# A helical minibinder against an ABM domain-containing protein

A phenylalanine on a helix is the most distinctive residue of this site on the target, an ABM domain-containing protein. Its ring lies among largely polar neighbours, including several threonines, an asparagine and a lysine. The binder was a 70-residue miniprotein that met the site with two helices. Nothing was tested at the bench, so all structures and effects on binding are a model's predictions.

Target sequence: MYAYMTNGTYTFLKKIKEKYQHNYEMIVMHNGEKAIAYYQSEQASIFETSRDYEVIVEKGGLKEEGFIVLNHIPVTDEGKPLFETQFKERAEAIENTSGFYALRVLRPLRGNTYIVMVEWEDQASFQHWKNSDHFQKAHNKKEKPSYMAGPSYSESLQVGEEERMNKTV

Starting binder sequence: SNTPAEKAAIARYQFYMQKMNEAMKEADAAVKAGGGEGEKKKKILHKAINFYQDKMDELRQQLLQLMAQR

This is the structural model for those sequences.
């Protein structure tokens, strides 16, 4: 199973989603600065320009409205087996959290930066997870994980329609 | 305060962010204009948006690495 991401304007990506709505389950996520379309397939990407991934963990179903967190994790070649094992184990804890919708761990086909994508019902559900005992135990280690090739980066996006007037006021 | 290398990365990041924002505004204007030329223009601008985003992602990683080293 492959996963594909492309950046664009919300309006343009929504038109692509509508054009292919009978072929693919595509979501469009956005945060006022950018929009990203995402979908999964066994076939090659329909996007003219995309970031390409292999889906190594899949939990839950992505919904058409929600709050997405993307964690960009650069991983050394030597660290890949450890990283993938640890995140397969973490998937079980997060899957049972209130407000959880979906988890995808994405192995890059090019480069070394994995994506850990989680969709939540809302931002409050994500904040509750961050304050949980499971998150604290996994993220309050004194030592940097050995698999990391560099600093990680996290970003949040919304899934669902932009409000008609909220961008023009 | 930022080092010279950090300042250079920030300046390049801001340049590509400005270019991406300009391309996104032009892409939305092409949607409003419509027609076949509007569709061709949107495809060209979509490629540019992804190119600028890729450059911003590269510069972000460089900046994070520089900051982690100090």
């Amino acid at each position: 199973m492959y996963a594909y991401m492309t950046n664009g304007t919300y309006t343009f990506l929504k038109k692509i989603k509508e054009k292919y709505q009978h072929n693919y389950e595509m979501i469009v996520m956005h945060n006022g600065e950018k929009a990203i379309a995402y979908y999964q397939s066994e076939q090659a990407s329909i996007f003219e320009t995309s970031r390409d991934y292999e889906v190594i963990v899949e939990k839950g179903g992505l919904k058409e409205e929600g709050f997405i967190v993307l964690n960009h994790i650069p991983v050394t070649d030597e660290g890949k087996p450890l990283f993938e094992t640890q995140f397969k184990e973490r998937a079980e804890a997060i899957e049972n959290t209130s407000g959880f919708y979906a988890l995808r761990v994405l192995r890059p086909l090019r480069g070394n930066t994995y994506i850990v994508m989680v969709e939540w019902e809302d931002q409050a559900s994500f904040q509750h997870w961050k304050n949980s005992d499971h998150f604290q135990k996994a993220h309050n280690k004194k030592e940097k994980p050995s698999y990391m090739a560099g600093p990680s980066y996290s970003e949040s996006l919304q899934v669902g329609e932009e409000e008609r007037m909220n961008k023009t006021v | 305060s930022n080092t010279p290398a950090e300042k250079a990365a920030i300046a390049r990041y801001q340049f590509y962010m400005q270019k991406m924002n300009e391309a996104m505004k032009e892409a939305d204007a092409a949607v409003k204009a419509g027609g076949g030329e509007g569709e061709k223009k949107k495809k060209i601008l979509h490629k540019a948006i992804n190119f600028y985003q890729d450059k911003m992602d590269e510069l972000r990683q460089q900046l994070l690495q520089l900051m982690a080293q100090r």

At the start, the binder's first helix lay against target T9 and T11. Its second ran from the phenylalanine, target F12, past the target's T6–G8 strand to target P151 and Y153. A script chose the substitutions, and each step was made on, and compared with, the best design at that point, called the current lead.

## 1. D28L

Binder D28, in the first helix, rested against target loop residue T9 and hydrogen-bonded to it. Replacing it with leucine was predicted to diminish binding greatly, and the starting design remained the current lead. The variant could not be placed reliably on the target. Leucine resembles aspartate in shape but cannot accept a hydrogen bond, so the polar link was probably important.

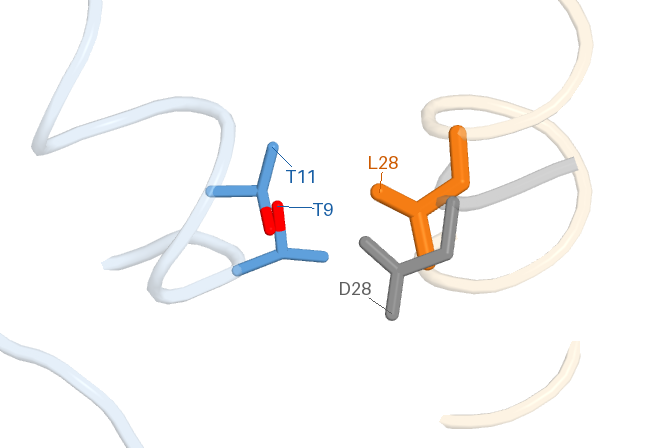
Binder D28L beside target T9 and T11, with the old side chain in gray, the new one in orange and target residues in blue. The close-ups each come from a single predicted structure, whose polar contacts are dashed; only those that persist from model to model count as bonds in the text.

## 2. I49L

In the second helix, binder I49 lay over target strand residues N7 and G8 and was exchanged for its isomer, leucine. Computed binding went down sharply, and the substitution was dropped. No dependable binding geometry emerged. Glycine leaves the strand's backbone exposed, and moving the side chain's branch point outward may have spoiled a close fit there.

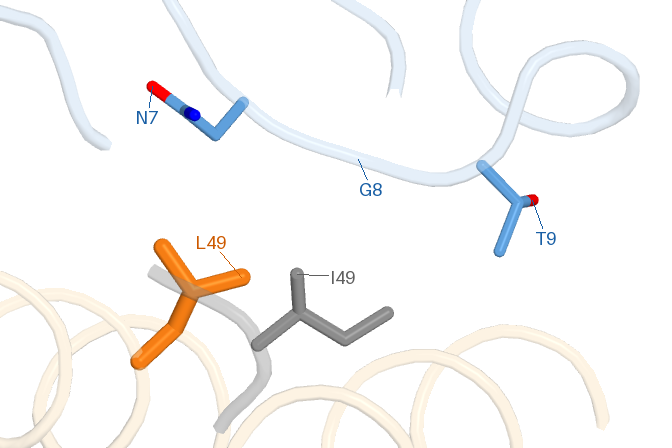
Binder I49L with target N7, G8 and T9.

## 3. R60D

Farther along the second helix, binder R60 leaned on target Y153. With aspartate in its place, the design underperformed in silico by a wide margin, so arginine stayed. The variant's position on the target was uncertain. Aspartate probably lacked the reach to cover the tyrosine ring, and it also reversed the charge.

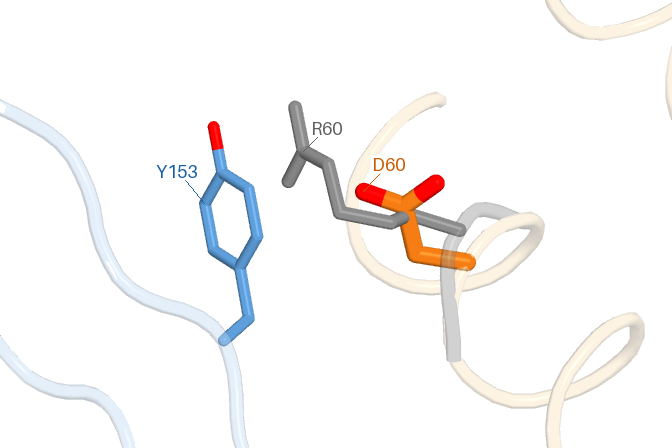
Binder R60D near target Y153, with the variant superimposed on the earlier design's pose.

## 4. Q65N

Binder Q65, near the end of the second helix, only grazed target loop residues G150 and P151. Shortening it to asparagine was predicted to boost binding, and this variant became the current lead. The new amide was just as marginal to that loop, so its contacts did not explain the gain.

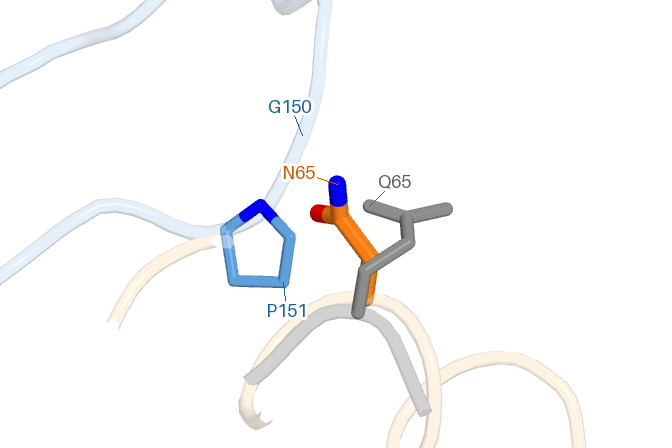
Binder Q65N beside target G150 and P151.

## 5. N50E

Binder N50, midway along the second helix, hydrogen-bonded to target T6 and the backbone of target N7, while fitting against target N7 and T49. Glutamate here sent computed binding far down and was not kept. The model found no convincing arrangement for the pair. Asparagine both donates and accepts hydrogen bonds, whereas a carboxylate only accepts them and is costly to bury, which probably made it a poor partner for the strand.

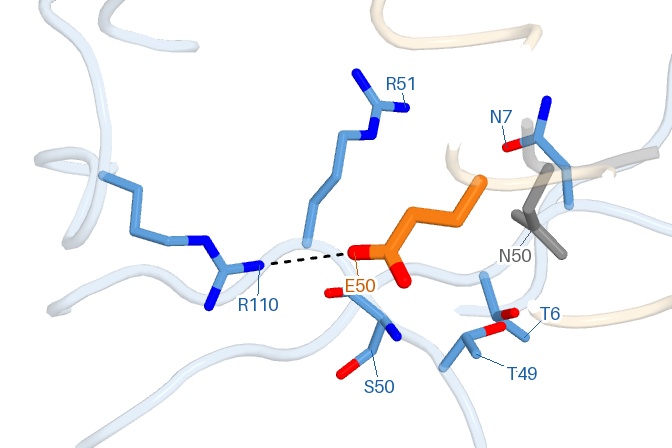
Binder N50E among target T6, N7, T49 and R51.

## 6. M24F

Phenylalanine replaced binder M24, a first-helix residue that sat against target T9. The variant heavily underperformed the current lead in silico and was set aside. It had no well-defined bound position. A flexible methionine can mould itself to a loop, and a rigid ring may have been unable to do so.

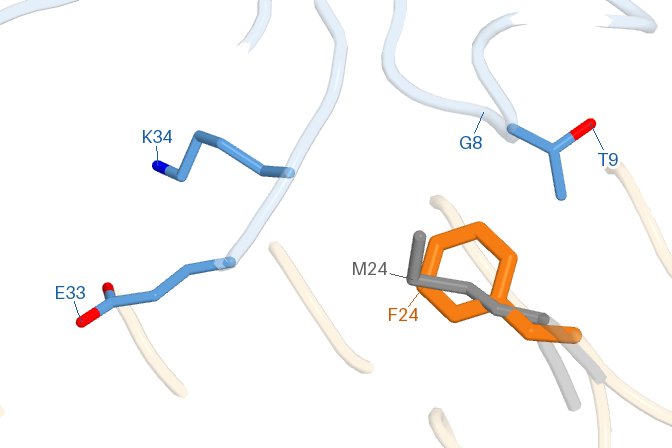
Binder M24F with target G8, T9, E33 and K34.

## 7. K47H/N50D

This step changed binder K47, which then only brushed target E48 and T49, together with binder N50, the hydrogen-bonding partner of target T6 and N7. The pair was predicted to diminish binding severely, and neither substitution was retained. The complex could not be modelled with confidence. Another acid at position 50 fitted the explanation offered for N50E, although the histidine's share could not be separated.

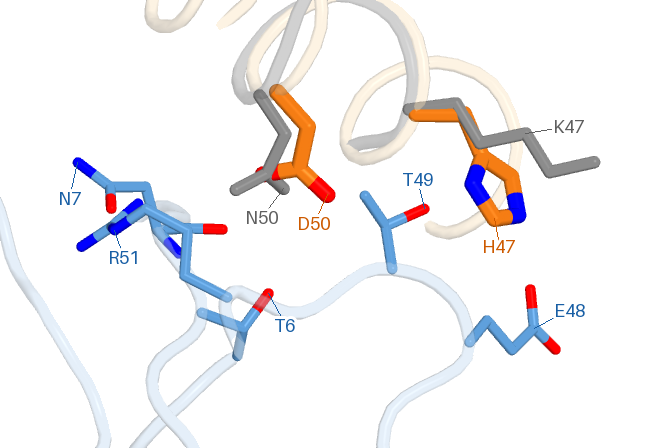
Binder K47H/N50D, superimposed on the earlier design's pose, with target T6, N7, E48, T49 and R51.

## 8. L64I

Binder L64, late in the second helix, made a nonpolar contact with target P151. When it became isoleucine, computed binding went down steeply, and leucine was kept. The isoleucine still touched target P151 and also reached target Y153, so the contacts offered no clear cause. Branching next to the backbone may have suited this part of the helix less well.

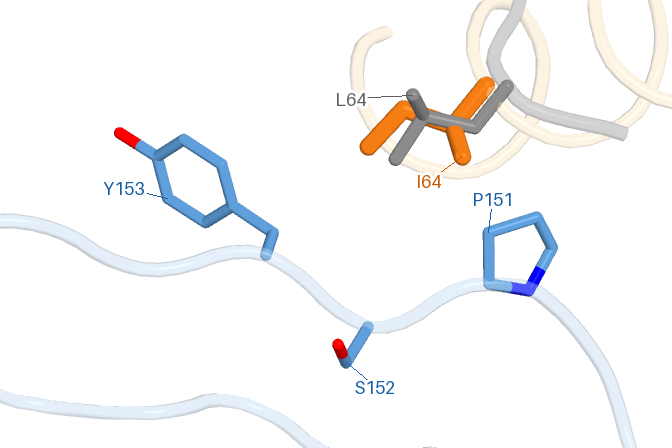
Binder L64I beside target P151, S152 and Y153.

## 9. R60Y/Q61M

Binder R60 lay on target Y153, near the like charge of target K34, while binder Q61 hydrogen-bonded to the backbone of target P151. Changed to tyrosine and methionine respectively, they gave a design that greatly underperformed in silico, and the current lead stood. The tyrosine still met target Y153, and the methionine settled against target P74 and Y153 without the backbone bond. Losing that bond, the arginine or both may have outweighed the added nonpolar contact.

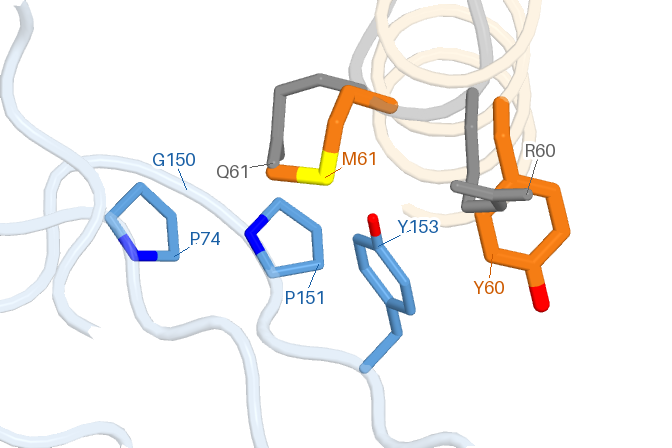
Binder R60Y/Q61M with target P74, G150, P151 and Y153.

## 10. H46E

In the current lead, binder H46 of the second helix touched target G8 and F12 and hydrogen-bonded to the backbone of target T9. Substituting glutamate left computed binding about level, so histidine stayed. The glutamate lay against target F12 and E48 and bonded to the latter's backbone. Binder A27 and V31 also gained contact with target F12, and binder K43 with target E48, so the new interactions may have offset those lost.

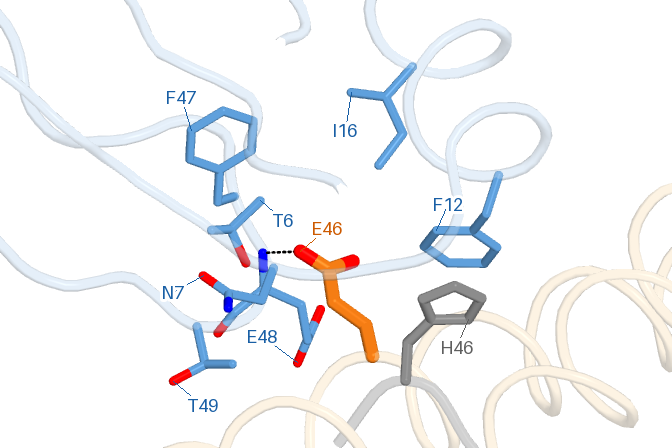
Binder H46E among target T6, N7, F12, E48 and T49.

## 11. H46L

The same binder histidine, with its contacts to target G8, T9 and F12, was next changed to leucine. This variant roughly matched the current lead in silico and did not replace it. Leucine kept only the contact with target F12. Elsewhere, binder V31 reached target F12, binder K43 met target E48, and binder D54 formed a salt bridge with target R51. A hydrogen bond from position 46 thus seemed dispensable, perhaps because other residues compensated.

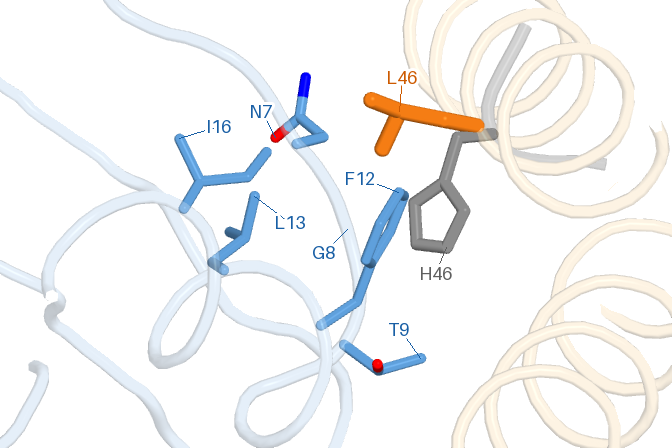
Binder H46L with target G8, T9, F12 and their neighbours.

## 12. M20R/K42E

Binder M20, in the first helix, scarcely reached target E33. Binder K42, in the second, had no stable partner in the current lead, though it had been near target K15 at the start. Introducing arginine at 20 and glutamate at 42 was predicted to boost binding, and both were carried forward.

Binder R20 lay along target E33 in a salt bridge, while binder E42 paired with target K15 and rested on target F12. Matching the target's charges was the likely benefit, but neither substitution was tried alone.

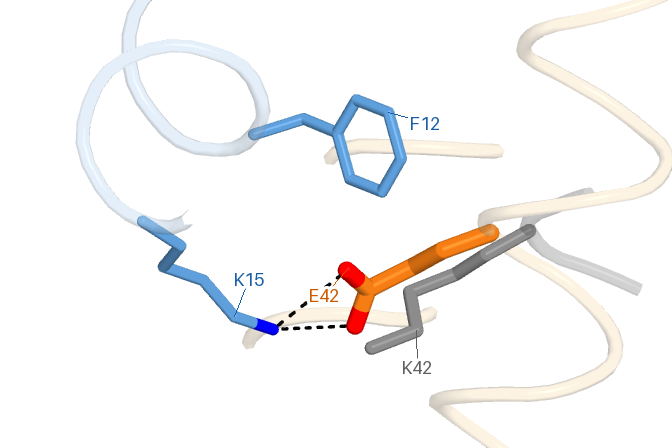
Binder K42E beside target F12 and K15.

## 13. R20K

Lysine replaced the new binder R20, the salt-bridge partner of target E33. Predicted binding hardly moved, and arginine was retained. The lysine hydrogen-bonded to the backbone of target E33 instead. Either long, positive side chain appeared to serve, which suggested that this particular salt bridge was not essential.

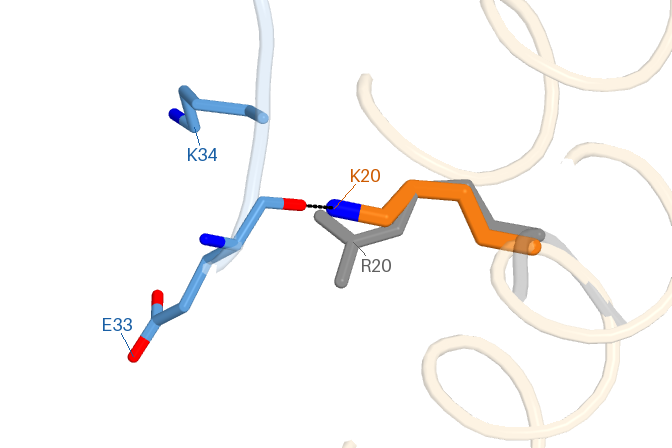
Binder R20K with target E33 and K34.

## 14. I49V

Binder I49, now resting on target N7, was trimmed to valine. The variant performed about as well in silico as the current lead, which was kept. Valine only skimmed target N7 and G8, but binder M24 reached target K34, binder N50 gained a hydrogen bond to target N7, and binder D54 paired with target R51. Valine shares isoleucine's branching at the β-carbon and leucine does not, so shape may have mattered more than size here.

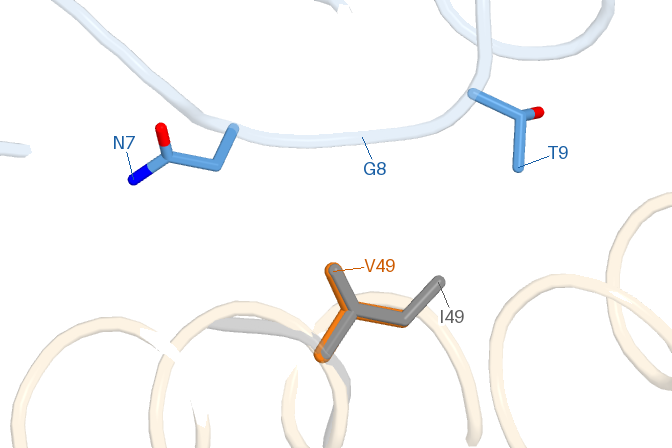
Binder I49V with target N7, G8 and T9.

## 15. H46Y/N50S

Binder H46, lying against target G8 and F12, became tyrosine, and binder N50, bonded to target T6 and the target N7 backbone, became serine. Computed binding went down, and the pair was discarded.

The tyrosine touched target T6 and F12 and hydrogen-bonded to target T6 and T49, while the serine bonded only to target T49. Binder K47 and D57 gained salt bridges with target E48 and R51 respectively, and binder M24 met target K34. However, binder positions 49 and 50 both lost target N7. That loss may have outweighed the gains, though the effects of the two substitutions could not be told apart.

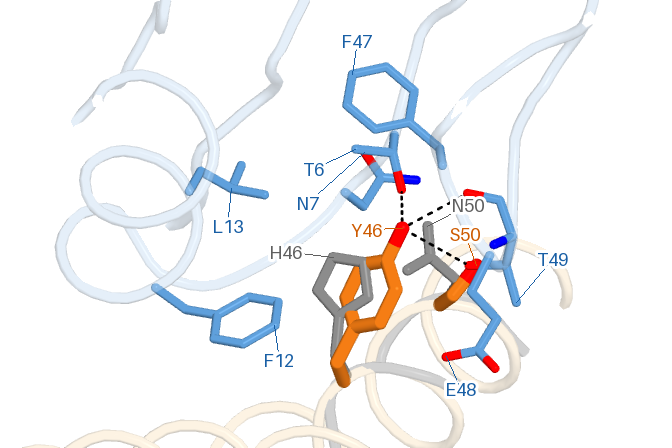
Binder H46Y/N50S among target T6, N7, F12, E48 and T49.

## 16. A27I

Binder A27, in the first helix, made only glancing contact with target T9. Enlarged to isoleucine, it gave a design that outperformed the current lead in silico and took its place. The isoleucine reached target F12, binder V31 gained contact with target F12 and K15, and binder M24 touched target K34. The larger side chain probably filled space beside the aromatic ring and shielded more of it from water.

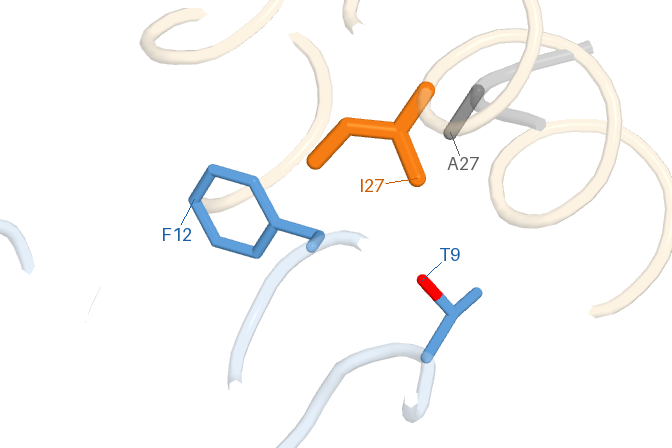
Binder A27I beside target T9 and F12.

## 17. K47A

Binder K47 by now lay against target E48 and formed a salt bridge with it. Cutting it back to alanine was predicted to leave binding essentially unchanged, and lysine stayed. The alanine lost the bridge and only just reached target T49. An ion pair can contribute little when water solvates the separate charges nearly as well, which may have been the case here.

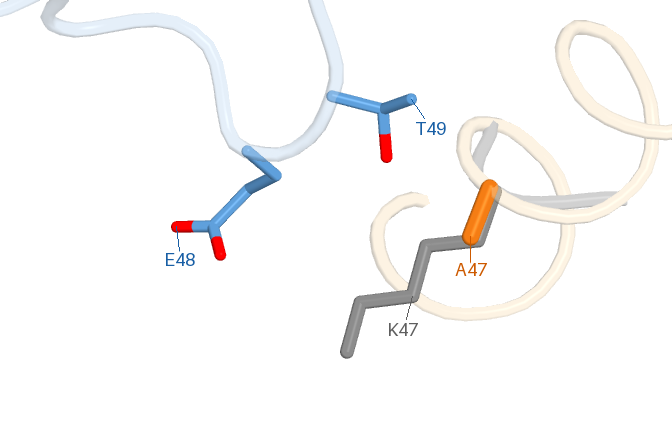
Binder K47A with target E48 and T49.

## What the predictions favor

The best design overall was the one from step 16, carrying M20R/A27I/K42E/Q65N. It far outperformed the starting design in silico, and its interface was modelled with confidence.

Final binder sequence: SNTPAEKAAIARYQFYMQKRNEAMKEIDAAVKAGGGEGEKKEKILHKAINFYQDKMDELRQQLLNLMAQR

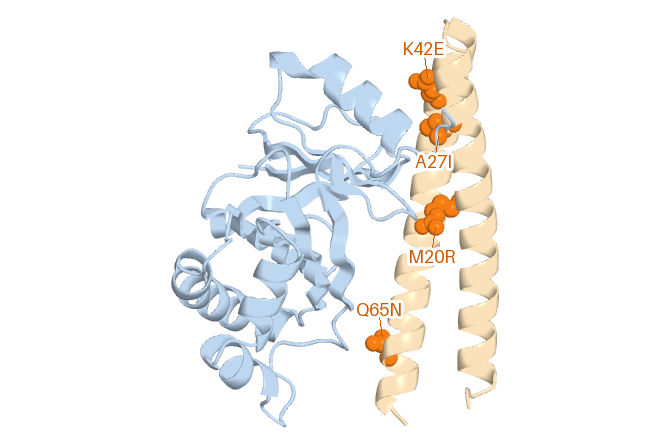
The whole final complex, with the target in pale blue, the binder in pale orange and the side chains that differ from the start as orange spheres.

Along target T6–T9, the predictions favor closely fitted side chains with specific hydrogen bonds. These are a neutral asparagine at binder position 50 for target T6 and N7, aspartate at 28 and flexible methionine at 24 for target T9, and a β-branched residue at 49. Acids at 50, leucine at 28 or 49, and phenylalanine at 24 are best avoided.

Around target F12, they favor nonpolar cover from binder I27 and V31, with histidine, glutamate or leucine all tolerated at 46. They also favor the combination of a positive residue at binder position 20, facing target E33, and glutamate at 42, facing target K15. The salt bridge from binder K47 appears optional.

At target P151 and Y153, the preferred binder residues are R60, Q61, L64 and N65. Aspartate at 60, isoleucine at 64 and R60Y/Q61M were all predicted to be very costly, the last two despite making new contacts. Across this site, added contact alone was a poor guide to computed binding.